# Substitutions in a minibinder for a bacterial 5'-3' exonuclease domain-containing protein

Target sequence: MALEFSDVIKPQPKENILIVDGLNIAFRWRHQGILDFKWDYIRTVESLAKSYEAGTIIITADGGSYYRKGIYPEYKANRKERFADQTEQEQKEFEIFMAEFSDTLSELRNKHLVFQFRGVEADDIAAYITKNLDKYNFQDCWLISSDKDWDLLINDRVSRFSTVTRKETTVYNWDDHYDFDIPDYITYKCLTGDKGDNIPGITGVGPKRAVQLMQQYGNVFDIYDACPINDRYKYIQNLNEQSEQLLMNVELMDLLTYSEEAIGIDNKEIIDKEIMRYVDEN

Starting binder sequence: SKNPEQDTPEFKETAKEFVAAFEELVKRGKAQTALDGMQIFLSYNFPDDIEAIDAVFALKEGEDREKTLKELIEALTLLELKRLLGAAQALLQ

Folding the sequences together gives this model.
Amino acid sequence: MALEFSDVIKPQPKENILIVDGLNIAFRWRHQGILDFKWDYIRTVESLAKSYEAGTIIITADGGSYYRKGIYPEYKANRKERFADQTEQEQKEFEIFMAEFSDTLSELRNKHLVFQFRGVEADDIAAYITKNLDKYNFQDCWLISSDKDWDLLINDRVSRFSTVTRKETTVYNWDDHYDFDIPDYITYKCLTGDKGDNIPGITGVGPKRAVQLMQQYGNVFDIYDACPINDRYKYIQNLNEQSEQLLMNVELMDLLTYSEEAIGIDNKEIIDKEIMRYVDEN
Amino acid sequence: SKNPEQDTPEFKETAKEFVAAFEELVKRGKAQTALDGMQIFLSYNFPDDIEAIDAVFALKEGEDREKTLKELIEALTLLELKRLLGAAQALLQ
Repeated sequence: MALEFSDVIKPQPKENILIVDGLNIAFRWRHQGILDFKWDYIRTVESLAKSYEAGTIIITADGGSYYRKGIYPEYKANRKERFADQTEQEQKEFEIFMAEFSDTLSELRNKHLVFQFRGVEADDIAAYITKNLDKYNFQDCWLISSDKDWDLLINDRVSRFSTVTRKETTVYNWDDHYDFDIPDYITYKCLTGDKGDNIPGITGVGPKRAVQLMQQYGNVFDIYDACPINDRYKYIQNLNEQSEQLLMNVELMDLLTYSEEAIGIDNKEIIDKEIMRYVDEN
Repeated sequence: SKNPEQDTPEFKETAKEFVAAFEELVKRGKAQTALDGMQIFLSYNFPDDIEAIDAVFALKEGEDREKTLKELIEALTLLELKRLLGAAQALLQ
């Protein structure tokens, strides 16, 4: 008995997804002094999803980083002093801001996917999902964040939109934003570090010297393998002395390579299960 | 333990206010909203206080609330406790 052609179910068209840096985009309203932003936030996210033809909206939120704290206990250790240095009024405004954002997340959970896990950062959740678009049968991904660290996730299927600059960063316009190629960005970040995350770079290596090192030696591992470099410039002597910092920085900063380690197996299974459930139901 | 300031009258009074505010949020069906806010606040401003962050997640997971709420308070500094109380009070408005 042969199957008829009418027995073959046509696949549904793939849809795009929106991955939102949850807290990051809320700061737009805080900087404007707007503390009742819940519905504006939700309208903004849903309007962007419509504009990018995204059938699925995923909100990511931070839960800390066991992974990074385990490698580097001083990771983000500077944050509590910066908060304590704020005025009483500034601290009170932050309380109200966080309360409004928590209400916003509560409302978003009613209709969209929201991921927040113990010991996992929003960045790691985003990185994991972008590596698995085919598993979920998604087309393309739009990242909604003003954080340039999310440009580490960009490829032919993943692009970023910033609500702050209102500009897109894609593989096609990368040169508008950066003086190096997409694969070089992780090496650039490892050399320069991240002051906001308390991740040291190589002492004396800023943007210009980082690009020169990449042009001369290659990626982060090529630069590490070239050390010790026989040169009397102070920043080269620092590079030779601090070359192990580069290897640690790769583990802290290379979102795509370490996303599964940073998330952990239990949270990975939850993400997969909840996305597949959502797709099946909608 | 973690914070000798926890024996002060100010800490003890603030803790009583926090428990009362949180239990009111529970009555209003807003416990998870409040816990989301606490998690975000601690993770952004005090990301190195792993013990407090973990205690918030234990509350979110719905274990013995009385025990895990006590464990959270014991993990907090006075500054953290005051700010979490303020955030809880903002949600009650």

All structures and effects on binding described here are computed predictions, plausible but unmeasured.

## Isoleucine in place of Asn45

Calculations indicate that isoleucine in place of the binder's Asn45 strongly disfavors complex formation, so the starting sequence remains the working design. Asn45, in helix 2, lies against target Phe83 and Phe94 and shares a backbone hydrogen bond with Lys80. The variant cannot be placed reliably; branching near the backbone may fit poorly here.

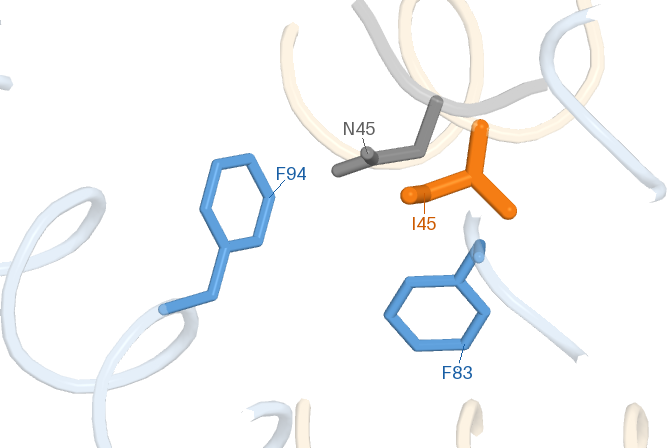
Isoleucine (orange) in place of Asn45 (gray), with target Phe83 and Phe94 (blue). Only one of the repeated predictions is pictured each time, with dashes for its possible hydrogen bonds; the discussion ignores those that don't recur across predictions.

## Phenylalanine in place of Leu91

The design with phenylalanine in place of Leu91 seems, as modelled, to bind far less strongly than the working design. This helix 5 leucine rests on target Ala99. No dependable complex emerges, perhaps because the rigid ring cannot match leucine's fit.

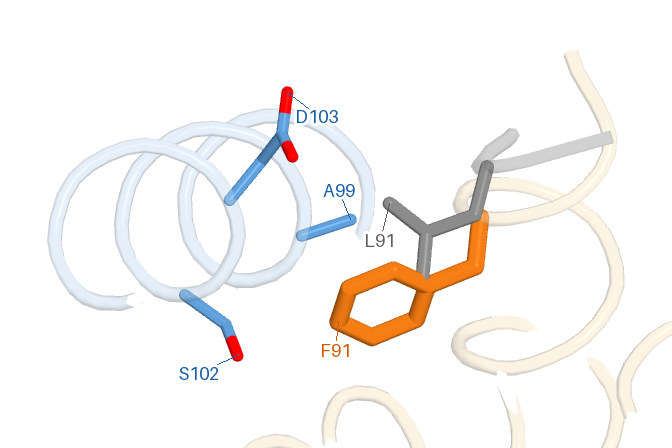
Phenylalanine in place of Leu91, with target Ala99, Ser102 and Asp103.

## Glutamine in place of Asp48

Predicted affinity falls sharply with glutamine in place of Asp48. This loop aspartate forms a salt bridge with target Lys80, which a neutral amide cannot reproduce. That may explain the loss, although the variant's placement is uncertain.

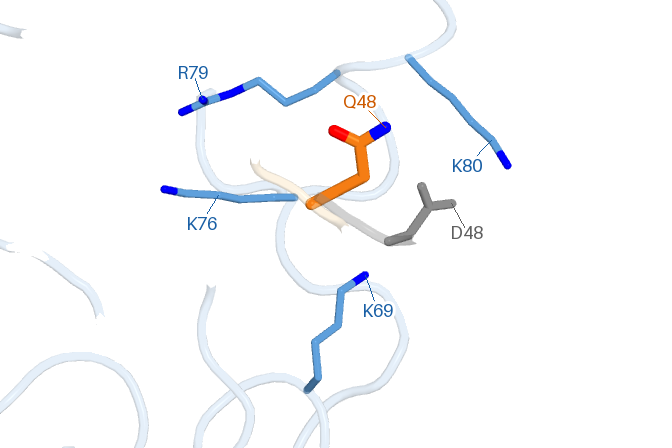
Glutamine in place of Asp48, overlaid on the working design's pose, with target Lys69, Lys76, Arg79 and Lys80.

## Leucine in place of Asp54

With leucine in place of Asp54, binding is expected to be severely compromised. From helix 3, the aspartate touches target Tyr66 and hydrogen-bonds to it. Leucine's side chain cannot make that bond, a possible cause, though the variant has no reliable pose to inspect.

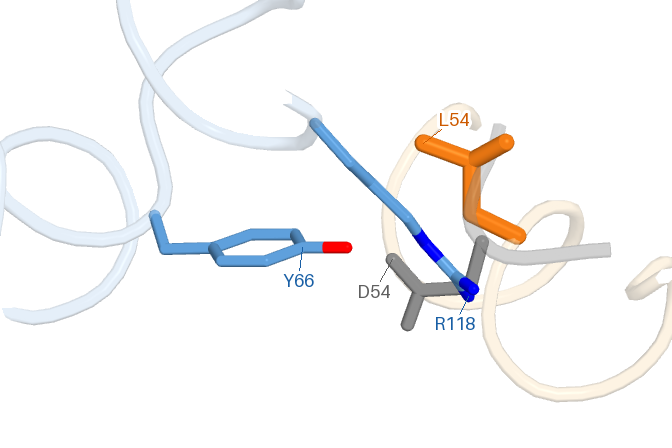
Leucine in place of Asp54, with target Tyr66 and Arg118.

## Alanine in place of Ser43

Alanine in place of Ser43 is calculated to disfavor the complex heavily. This helix 2 serine only grazes target Asp62, Gly63 and Gly64, yet without its hydroxyl the binder finds no convincing position. These light contacts do not explain the loss.

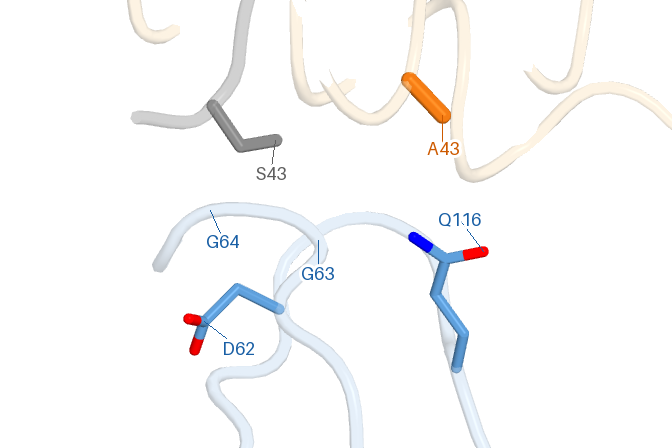
Alanine in place of Ser43, overlaid on the working design's pose, with target Asp62, Gly63 and Gly64.

## Glycine in place of Arg83

With glycine in place of Arg83, modelled binding appears much weaker. The helix 5 arginine lies against target Phe83, Gln91 and Glu95 and forms salt bridges with Glu88 and Glu95. The variant's pose is unresolved; glycine presumably forfeits these contacts and may loosen the helix.

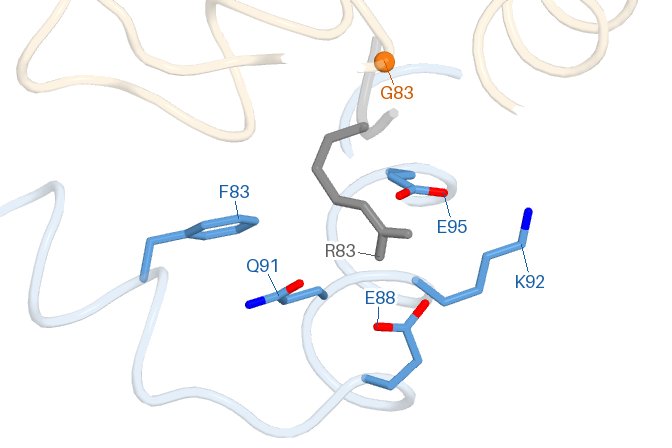
Glycine in place of Arg83, overlaid on the working design's pose, with target Phe83, Glu88, Gln91 and Glu95.

## Serine in place of Leu91

Computed affinity drops steeply with serine in place of Leu91, and no trustworthy complex results. A small polar group probably cannot replace leucine against target Ala99. Together with the phenylalanine result, this suggests that both shape and hydrophobicity matter here.

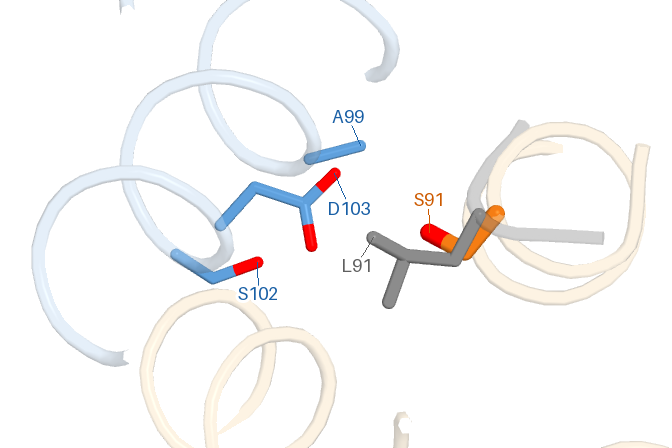
Serine in place of Leu91, overlaid on the working design's pose, with target Ala99, Ser102 and Asp103.

## Phenylalanine in place of Asn45

With phenylalanine in place of Asn45, binding is expected to improve greatly, and this becomes the working design. The new residue keeps the backbone hydrogen bond to target Lys80 and the contacts with Phe83 and Phe94. A flat ring plausibly suits these aromatic partners better than asparagine or isoleucine does.

Elsewhere, binder Tyr44 gains packing against target Arg79. The improvement comes even though binder Phe41 and Tyr44 lose contact with target Phe94, and binder Glu61 loses its salt bridge to target Arg118.

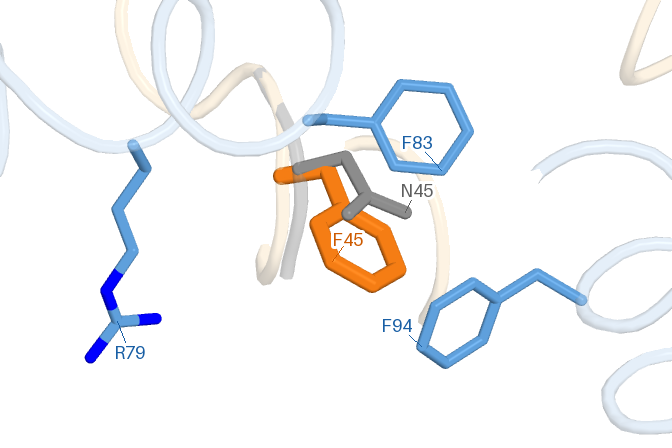
Phenylalanine in place of Asn45, with target Arg79, Phe83 and Phe94.

## Serine in place of Arg83

Calculations indicate that serine in place of Arg83 disfavors the complex relative to the new working design. Serine still touches target Phe83 and Glu95, hydrogen-bonding to the latter, and binder Ala90 gains contact with target Ile96. Losing both salt bridges and the packing and hydrogen bond with target Gln91 likely outweighs these gains.

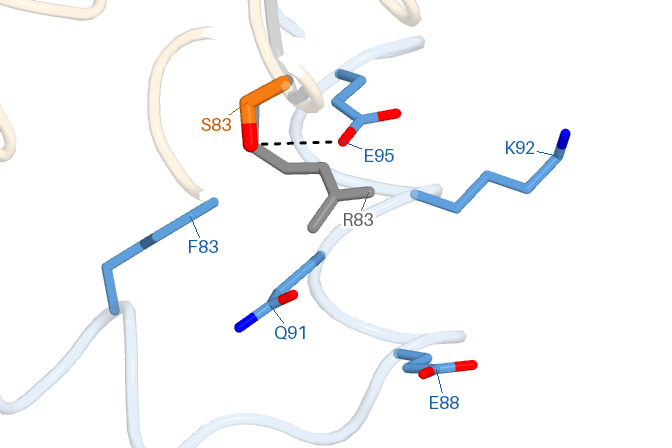
Serine in place of Arg83, with target Phe83, Glu88, Gln91 and Glu95.

## Isoleucine in place of Gly86

The design with isoleucine in place of Gly86 seems, in the prediction, to bind far more weakly. This helix 5 glycine just brushes target Glu95. A bulky side chain may crowd the target helix, but the variant's placement is too uncertain to confirm this.

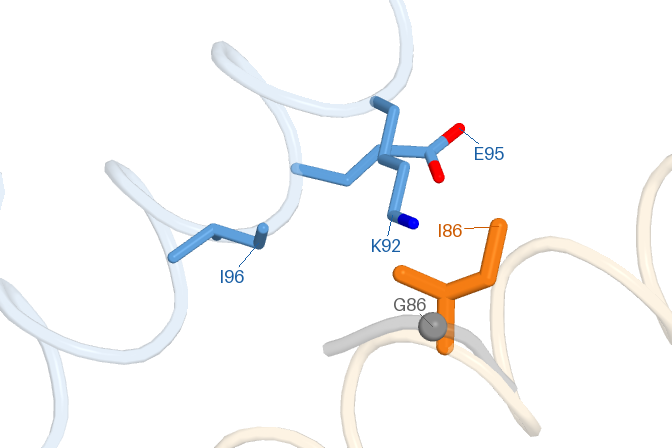
Isoleucine in place of Gly86, with target Lys92, Glu95 and Ile96.

## Asparagine in place of Ile40

Predicted affinity decreases greatly with asparagine in place of Ile40. The helix 2 isoleucine nestles among target Leu23, Ala61, Met98, Phe101 and Gln116. Asparagine retains only the Phe101 packing and hydrogen-bonds to target Ser102 and Gln116, apparently a poor exchange in a largely hydrophobic pocket.

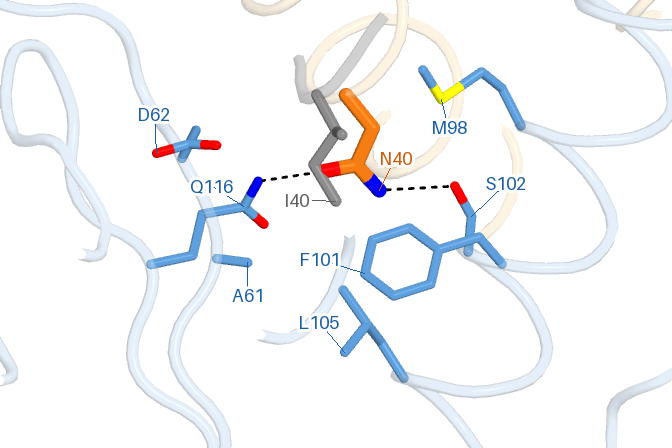
Asparagine in place of Ile40, with target Ala61, Met98, Phe101, Ser102 and Gln116.

## Glutamate in place of Asp48

With glutamate in place of Asp48, binding is expected to suffer badly. In the working design, the aspartate pairs with both target Lys69 and Lys80. Glutamate keeps the charge yet yields no reliable pose. Since it and glutamine are both longer than aspartate, reach may matter as well as charge.

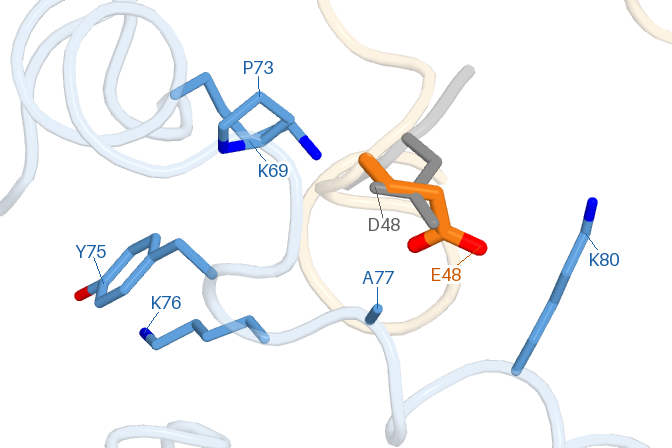
Glutamate in place of Asp48, with target Lys69, Lys76, Ala77 and Lys80.

## Tryptophan in place of Phe41

Tryptophan in place of Phe41 strongly disfavors the computed complex. Either ring, from helix 2, contacts target Phe83 and Met98, while binder Ala87 loses touch with target Glu95. The larger indole may disturb neighboring packing, but the contacts hardly account for so large an effect.

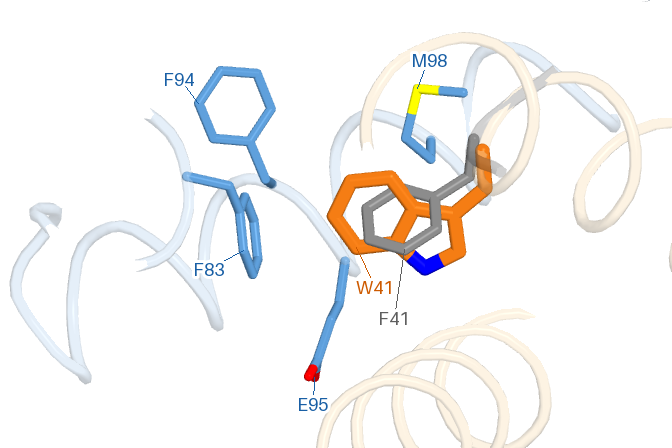
Tryptophan in place of Phe41, with target Phe83, Phe94, Glu95 and Met98.

## Phenylalanine in place of Leu79

With phenylalanine in place of Leu79, modelled binding looks much weaker. The ring keeps this helix 5 position's contacts with target Phe83 and Ala84 and adds Gln91. However, binder Arg83 loses its packing against target Gln91, binder Ile40 leaves target Leu23, and binder Asp48 loses its salt bridge to target Lys80. The added bulk may shift the wider interface.

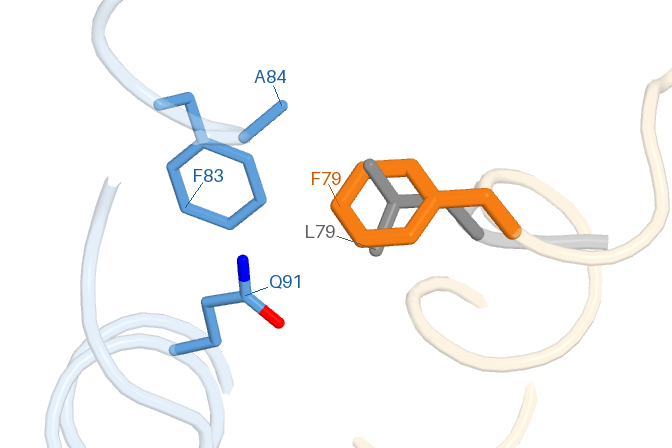
Phenylalanine in place of Leu79, with target Phe83, Ala84 and Gln91.

## Histidine in place of Arg83

Computed affinity falls far below the working design's with histidine in place of Arg83. Histidine touches target Phe83 and Gln91 and hydrogen-bonds to Glu95, but both salt bridges disappear, as does the hydrogen bond from binder Lys60 to target Gln116. As with glycine and serine, arginine's reach and charge are probably missed.

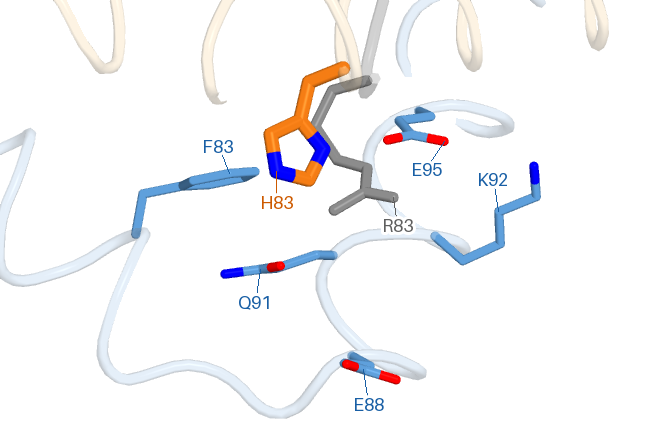
Histidine in place of Arg83, with target Phe83, Glu88, Gln91 and Glu95.

## Isoleucine in place of Ala87

With isoleucine in place of Ala87, binding is expected to improve, and the substitution is carried forward. From helix 5, alanine reaches only target Glu95, whereas isoleucine also meets Met98 and Ala99, plausibly filling spare hydrophobic space. Among other shifts, binder Glu61 regains its salt bridge with target Arg118, while binder Ile50 loses contact with target Tyr66.

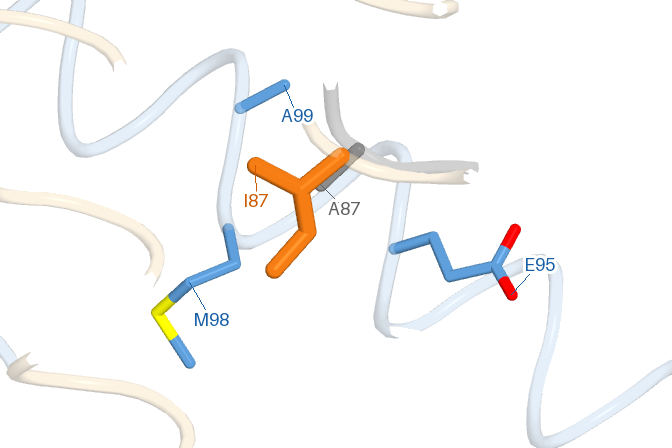
Isoleucine in place of Ala87, with target Glu95, Met98 and Ala99.

## Phe45 and Ile87 together

The best design carries phenylalanine in place of Asn45 and isoleucine in place of Ala87. Its predicted binding is far better than the starting design's, and its interface is modelled with confidence.

Final binder sequence: SKNPEQDTPEFKETAKEFVAAFEELVKRGKAQTALDGMQIFLSYFFPDDIEAIDAVFALKEGEDREKTLKELIEALTLLELKRLLGIAQALLQ

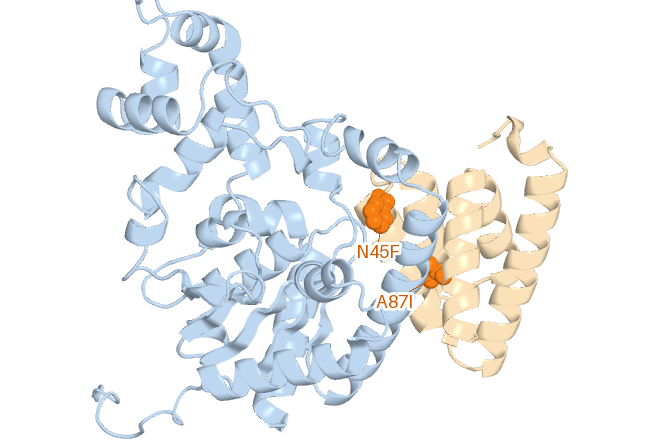
The whole final complex, with the target pale blue, the binder pale orange, and binder Phe45 and Ile87 as orange spheres.

## What this target wants from a binder

The predictions favor a hydrophobic center on binder helix 2: isoleucine at 40 against target Leu23, Met98 and Phe101, and phenylalanines at 41 and 45 around target Phe83. On helix 5 they favor aliphatic side chains, with Leu79 beside target Phe83 and Ala84, and Ile87 and Leu91 around target Ala99.

The preferred polar residues are binder Arg83 for target Glu88 and Glu95, binder Asp48 for target Lys69 and Lys80, and binder Asp54 for target Tyr66. Binder Ser43 and Gly86 also appear worth keeping despite their light contacts.

On the binder, the predictions argue against larger rings at 41, aromatic replacements at 79 or 91, isoleucine at 45 or 86, polar replacements at 40 or 91, lengthening Asp48 and shortening Arg83. Among the substitutions tried, added bulk is favored only as phenylalanine at 45 and isoleucine at 87, both facing nonpolar target side chains.